The binder covers a broad surface of a transglycosylase SLT domain-containing protein from the Enterobacter cloacae complex. Helices supply much of this surface, mixing aliphatic side chains with tyrosines and lysines, and loops and short strands supply the rest. The starting design is a 72-residue minibinder with three helices.

Target sequence: TLSVSWSHYPIAKVESGMNPHAVGWNHDGTRDVGLMQINSSHFSELERQGIDENQLINEPCTSIMVGASILSGMINVYGYNWEAVGAYNAGLKKENYPQRMRYAHKVWAKYQQIKSGK

Starting binder sequence: MSEQARALKFLRDIMRENGFKDEFYIALLIIQYLKLSDRIEDDDDDDDDDDDEAEELKEEVEEIIREYVASQ

Predicted complex (target, then binder):
């Protein structure tokens, strides 16, 4: 599968551990971990796939693969648009549409700031 | 360049190979920046010590995004 192709990339070969402030806590009691700040709401499914929290924290390649997979899932639901970006943070519940769009706007605003601050 | 920054640049190559548009690579980087920023700034409004590895990662993420923008 595609996960096998990820494991032979140079990042996995140069892994020396990543541990800067790898865990951030959210107001809803969830936490974000690792290089890609993977939210703990995904952990049950990831454990079924054989991926645990220590791997997300200590293995950059795993964190990258999981983060990309999560975004891919959101794109499959919403399409290649900013709601998919918001869903990465706020999830898929219908009532969370305002939260998805608020987060998408934060992402967009930051991008514009960097773009204009040449 | 740190190993984390190399990992994030490598993410772009992986995403391109899997059909993602670059805009979504950049969106993921911005998400990381925002999450790291919230962690650092929300806990304390005046902390004299800011040189954690998280701040270094934020700076490297921002630099990657600047390079992408400059190449457009």
């Amino acid at each position: 599968t595609l996960s096998v192709s990820w494991s032979h990339y140079p990042i996995a070969k140069v892994e020396s551990g990543m541990n800067p402030h790898a865990v951030g806590w959210n107001h809803d009691g969830t936490r974000d971990v690792g290089l890609m700040q993977i939210n703990s709401s995904h952990f049950s499914e990831l454990e079924r796939q054989g991926i645990d929290e220590n791997q997300l924290i200590n293995e950059p390649c795993t964190s990258i693969m999981v983060g990309a997979s999560i975004l891919s899932g959101m794109i499959n639901v919403y399409g290649y648009n900013w709601e998919a970006v918001g869903a990465y943070n706020a999830g898929l519940k219908k009532e969370n549409y305002p939260q998805r769009m608020r987060y998408a706007h934060k992402v967009w605003a930051k991008y514009q700031q960097i773009k204009s601050g040449k | 360049m740190s190993e984390q920054a190399r990992a994030l640049k490598f993410l772009r190559d992986i995403m391109r190979e899997n059909g993602f548009k670059d805009e979504f690579y950049i969106a993921l980087l911005i998400i990381q920046y925002l999450k790291l920023s919230d962690r650092i700034e929300d806990d304390d409004d005046d902390d004299d010590d800011d040189d954690d590895e998280a701040e270094e990662l934020k700076e490297e993420v921002e630099e990657i995004i600047r390079e992408y923008v400059a190449s457009q």

All structures and binding changes here are computed predictions, not measurements. Each mutant is made from, and compared with, the best design so far, called the incumbent. Changes are always to the binder.

## Mutant 1: L28Y

L28, in the binder's second helix, rests against target M36, L71 and Y88. Changing it to tyrosine seems to hurt predicted binding. The mutant cannot be placed reliably on the target, perhaps because a rigid ring with a hydroxyl fits this largely nonpolar patch less well than leucine.

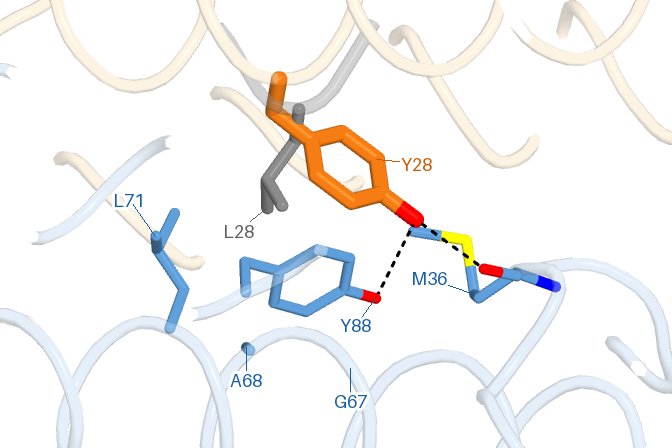
L28Y with target M36, L71 and Y88, showing the old side chain in gray, the new one in orange and target residues in blue. In every panel, a dashed line is a polar contact in that particular model; some don't hold up in repeat predictions, and the text doesn't count them.

## Mutant 2: L34G

Further along that helix, binder L34 lies against target K106 and V107. The L34G mutant is expected to bind far more weakly than the incumbent. No dependable complex emerges. Glycine removes the side chain and tends to destabilize helices, and either effect could matter.

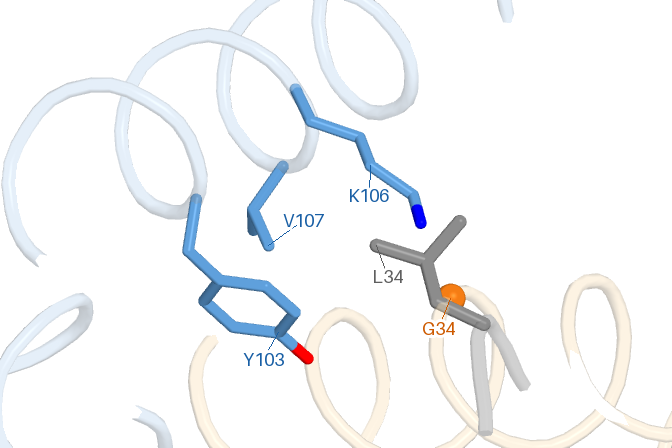
L34G with target Y103, K106 and V107.

## Mutant 3: E53S

E53, in the binder's third helix, only grazes target N19, P20 and H21. As for E53S, the binder is predicted to bind about as well as before, so the change is not kept. Serine still brushes N19 and H21, while hydrogen bonds shift elsewhere. The glutamate probably contributes little at this stage.

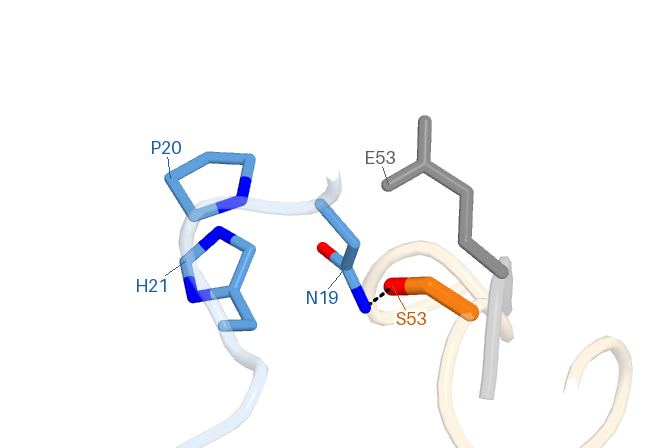
E53S with target N19, P20 and H21.

## Mutant 4: F24W and I30W

Both changes fall in the binder's second helix. F24 nestles among target L71, I75, Y80, N81 and V85, while I30 meets target V107, K110 and Y111. The predicted outcome is a large loss against the incumbent. The binding arrangement becomes uncertain. Crowding by tryptophan is plausible, but neither change can be blamed individually.

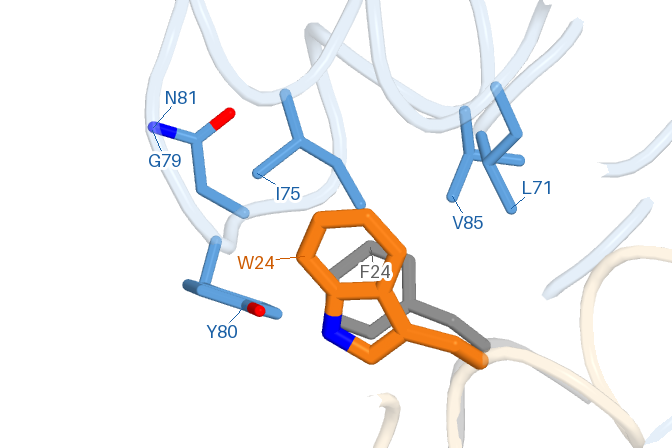
F24W, laid onto the earlier design's pose, with target L71, I75, Y80 and V85.

## Mutant 5: I14V

I14, in the binder's first helix, touches target W6 and Y9. Shortening it to valine makes essentially no difference to computed binding, and the incumbent stands. V14 contacts target Y9 and M65, and makes a backbone hydrogen bond with Y9. It seems to trade one workable set of contacts for another.

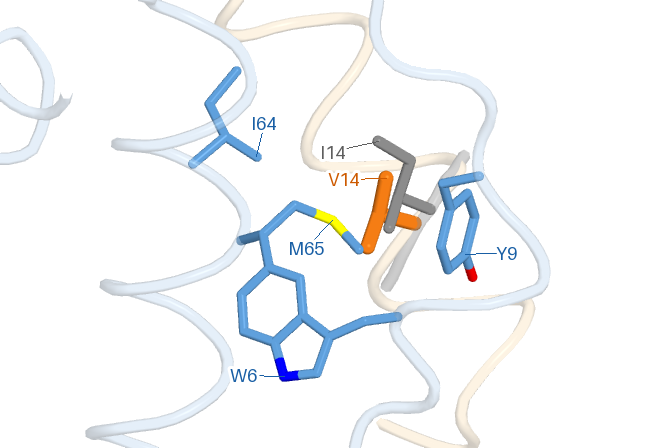
I14V with target W6, Y9 and M65.

## Mutant 6: A7F

A7, also in the binder's first helix, scarcely reaches target L35, P60 and I64. The prediction is that A7F may well bind less tightly than the incumbent. No trustworthy placement is found. The space beside alanine may be the wrong size or shape for a stiff aromatic ring.

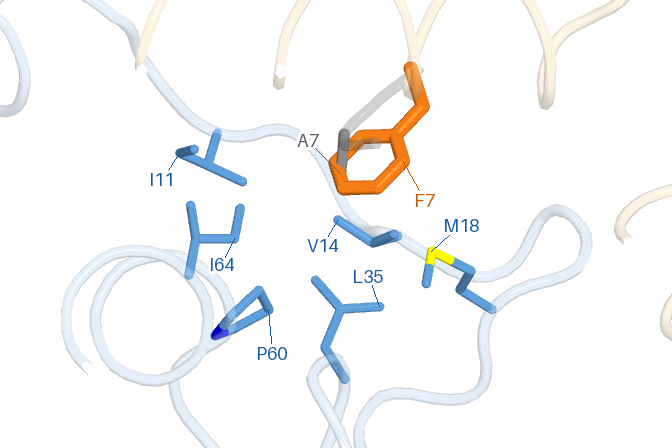
A7F with target L35, P60 and I64.

## Mutant 7: Q4W and I31Y

Q4, early in the binder's first helix, touches target M18 and L35. I31, in the second, sits against target Y88 and Y103. Together, Q4W and I31Y seem to hurt predicted binding badly. The complex is too uncertain to interpret. Both changes add bulk, and either or both might obstruct the fit.

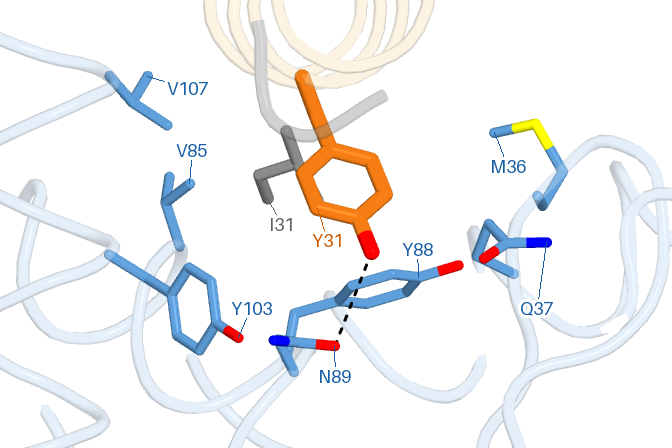
I31Y with target V85, Y88, Y103 and V107.

## Mutant 8: F24R

This change replaces binder F24, whose ring contacts target L71, I75, Y80, N81 and V85. The mutant is expected to show weaker binding than the incumbent. Arginine keeps L71 and I75 and hydrogen-bonds to target S72, but loses the rest. Binder G19 also loses its backbone hydrogen bond to target Y80. A new polar contact apparently cannot repay the loss of a well-seated ring.

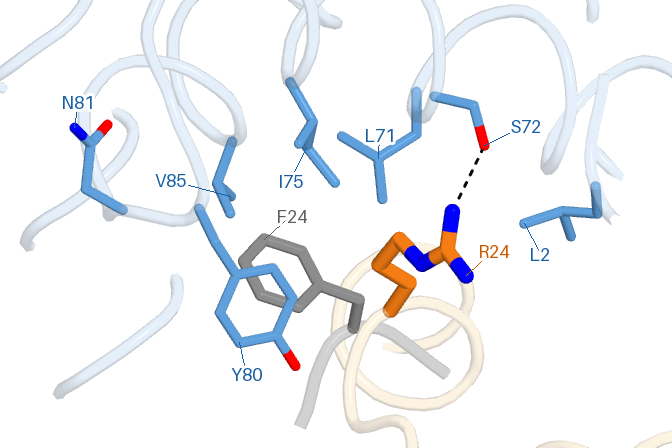
F24R with target L71, S72, I75 and Y80.

## Mutant 9: L34Q

Binder L34, which leans on target K106 and V107, becomes glutamine. The binder ends up binding worse in the prediction, with no well-defined position on the target. Glutamine has reach and suits a helix, so the likely shortfall is nonpolar surface to cover the valine and the lysine's hydrocarbon stem.

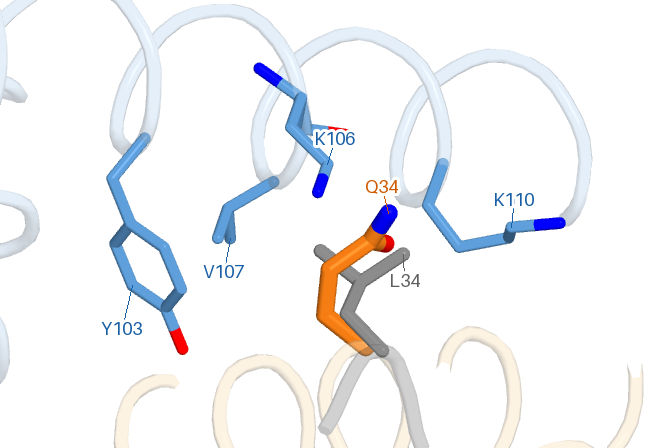
L34Q with target K106, V107 and K110.

## Mutant 10: A7Q and F20M

Binder A7 makes only glancing contact with target L35, P60 and I64. F20, in the loop after the first helix, lies on target S72 and I75. The predicted outcome is a gain, and this mutant becomes the incumbent.

Q7 now makes full contact with L35, P60 and I64, and M20 keeps the phenylalanine's partners, although binder Q4 and L8 slip off target L35. Flexible glutamine may fill space that a rigid ring cannot, but the credit cannot be divided between the changes.

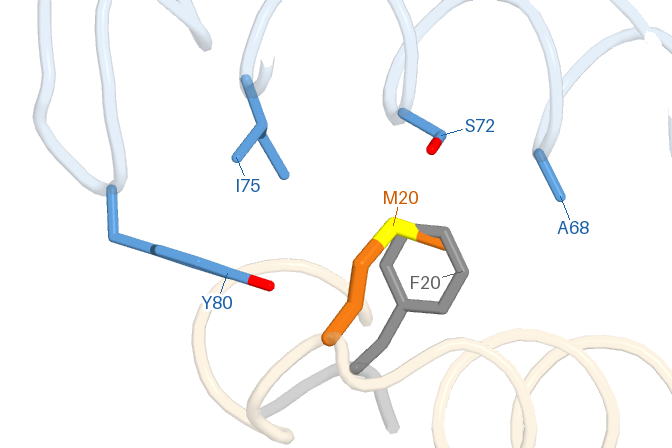
F20M with target A68, S72, I75 and Y80.

## Mutant 11: L28Y

L28Y is now made in the new incumbent, where binder L28 still touches target M36, L71 and Y88. Computed binding decreases. This time tyrosine is placed, keeping those neighbors and hydrogen-bonding to Y88 and the backbone of M36, while binder F10 loses target I64. Even with hydrogen-bond partners, the larger ring probably disturbs the surrounding fit.

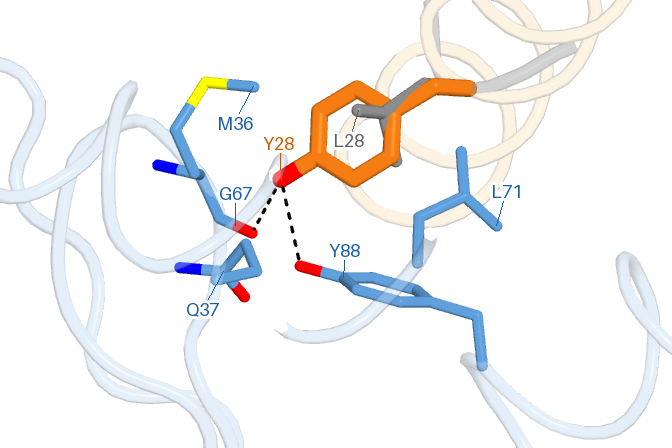
L28Y with target M36, Q37, L71 and Y88.

## Mutant 12: M15N and L28P

M15, in the binder's first helix, lightly brushes target A68 and L71, and binder L28 sits against target M36, L71 and Y88. By prediction, this mutant may well bind less tightly than the incumbent.

The binder shifts. N15 just reaches target Y80, P28 exchanges target M36 for G67, and binder Q7 and F10 lose contacts. Proline within a helix is a natural suspect, since it cannot donate a backbone hydrogen bond, but M15N may contribute.

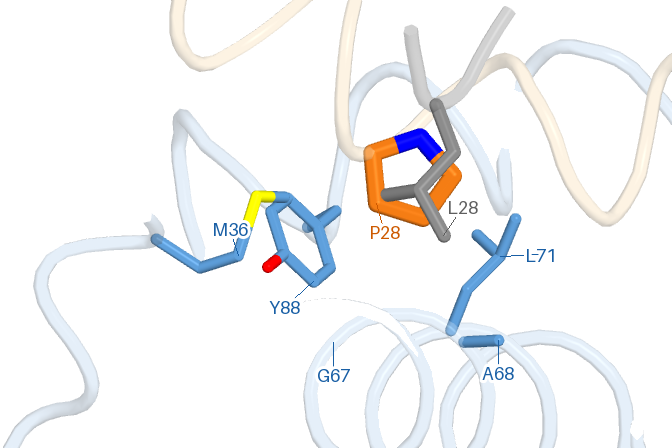
L28P with target M36, G67, L71 and Y88.

## Mutant 13: I26K and I31L

In the binder's second helix, I26 touches target Y111, and I31 touches target Y88 and Y103. The two changes appear to damage predicted binding severely. No credible arrangement is obtained. One adds charge at a nonpolar contact and the other alters side-chain branching, and their effects cannot be separated.

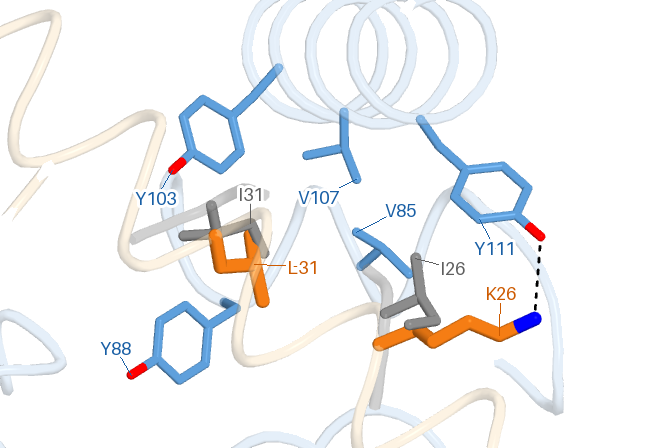
I31L and I26K with target Y88, Y103 and Y111.

## Mutant 14: I30V

Binder I30 lies against target V107, K110 and Y111. The I30V mutant is expected to bind more strongly than the incumbent, and replaces it.

Valine keeps the same partners with one methyl group less. Binder Y33 gains target I114, and binder Q4 and L8 regain target L35, although binder F10 and A54 lose contacts. The smaller side chain may let the helix settle more comfortably.

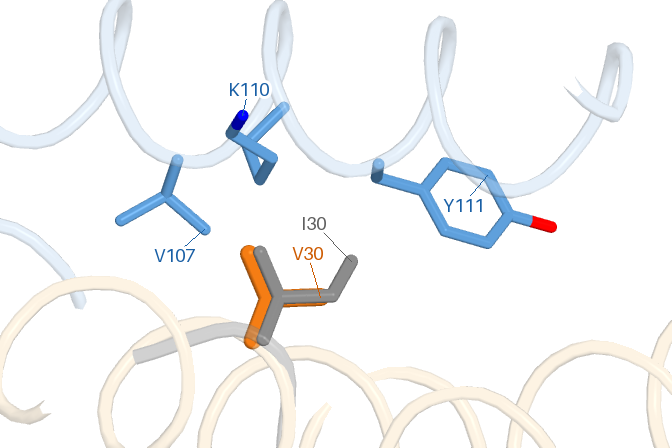
I30V with target V107, K110 and Y111.

## Mutant 15: I14L and Q32V

Binder I14 now touches target Y9 and M65. Q32, in the second helix, contacts target M36 and hydrogen-bonds to its backbone. With I14L and Q32V, modelled binding ends up about where it was, and neither is kept.

The binder shifts, bringing L14 against target W6 and Y9. V32 gives up the hydrogen bond but touches target M36 and I64. New nonpolar contacts may offset what is lost.

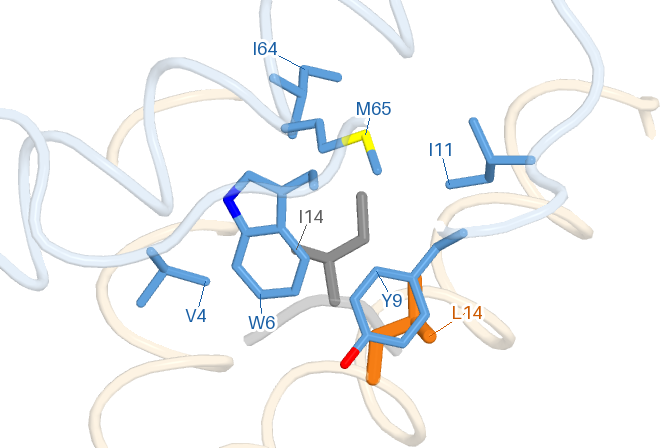
I14L with target W6, Y9 and M65.

## Mutant 16: L34T

In this incumbent, binder L34 contacts target K106, V107 and K110. The predicted outcome for L34T is a large loss.

Threonine touches the same residues, so its partners alone do not explain the result. Farther away, binder G19, M20 and F24 lose contacts with target Y80, I75 and L71, respectively. Like glycine and glutamine, threonine offers less nonpolar surface than leucine, which may be needed to seat the whole helix.

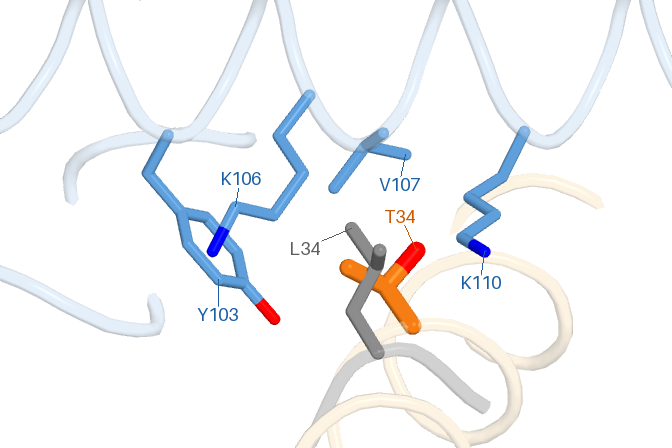
L34T with target K106, V107 and K110.

## Mutant 17: Q7M and I14V

In the binder's first helix, Q7 meets target L35, P60 and I64, and I14 meets target Y9 and M65. Computed binding is essentially unchanged, so the incumbent stays. M7 adds target C61, and V14 keeps the isoleucine's partners. Since I14V alone was neutral earlier, position 7 probably accepts either flexible side chain.

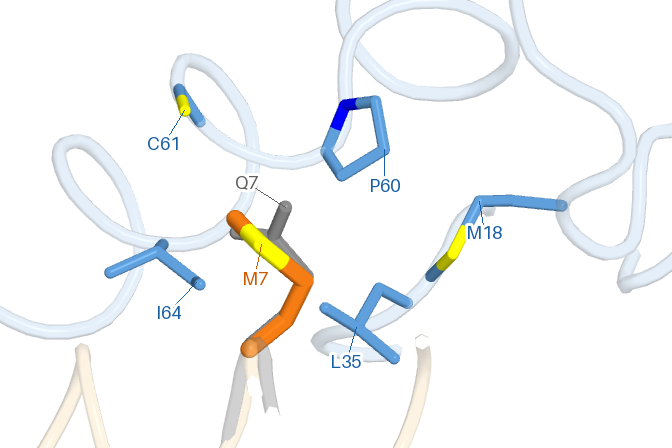
Q7M with target L35, P60, C61 and I64.

## Mutant 18: Q4E and D50E

Binder Q4 rests on target L35, while D50, in the third helix, only skims target H21. The prediction is that this mutant may well bind more tightly than the incumbent, and both changes are kept.

E4 stays on L35, and E50 reaches target P20. Glutamate is longer than aspartate and generally suits helices better, which may help at position 50. Neither new residue forms a salt bridge with the target, and neither change is tested alone.

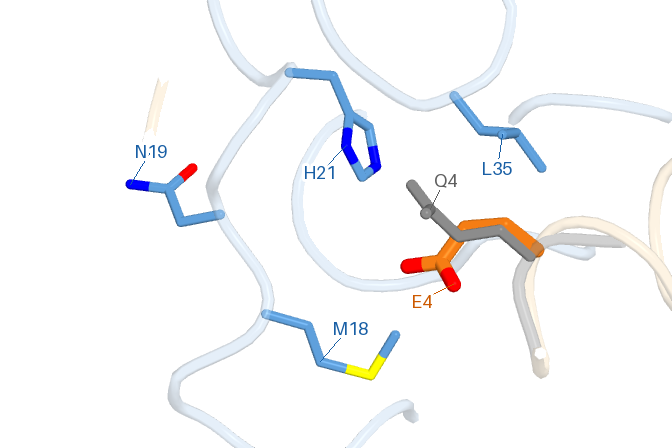
Q4E with target M18, N19, H21 and L35.

## The resulting design

The best design is mutant 18, carrying Q4E, A7Q, F20M, I30V and D50E. It is predicted to bind far better than the starting design, with a confidently modelled interface.

Final binder sequence: MSEEARQLKFLRDIMRENGMKDEFYIALLVIQYLKLSDRIEDDDDDDDDEDDEAEELKEEVEEIIREYVASQ

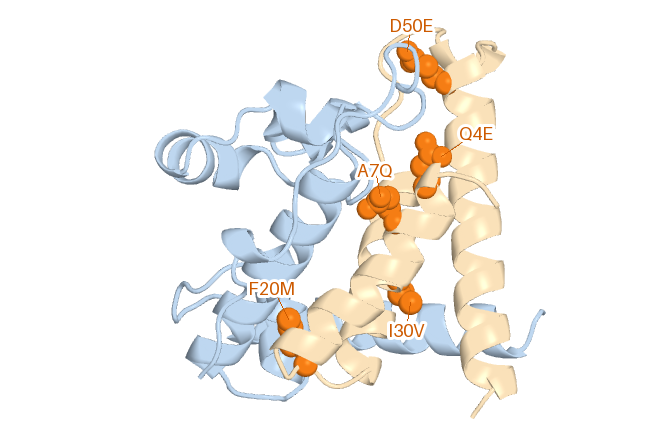
The whole final complex, with the target pale blue, the binder pale orange and side chains that differ from the start as orange spheres.

## What this target wants

The predictions favor a closely fitted, largely nonpolar face on the binder's second helix. Keep phenylalanine at 24 for the patch around target L71, I75 and Y80, leucine at 28 against target M36 and Y88, and leucine at 34 against target K106, V107 and K110. At 30, valine is favored over isoleucine. Retaining binder I26 and I31 against the target's tyrosines is prudent, though they are changed only in paired mutants.

Around this core, the predictions favor a flexible glutamine or methionine at binder position 7, near target P60 and I64, and tolerate valine or leucine in place of I14. M20, E4 and E50 belong to favorable pairs, with their individual contributions unknown. The final model also has salt bridges from binder K35 to target D32 and from binder D38 to target K106, though no mutant tests them.

The predictions disfavor added aromatic bulk at 7 and 28, arginine at 24, and glycine or polar replacements at 34. Tryptophans at 4, 24 and 30 and proline at 28 are suspect, on paired evidence only. At the core positions, extra hydrogen bonds do not appear to compensate for a poorer nonpolar fit.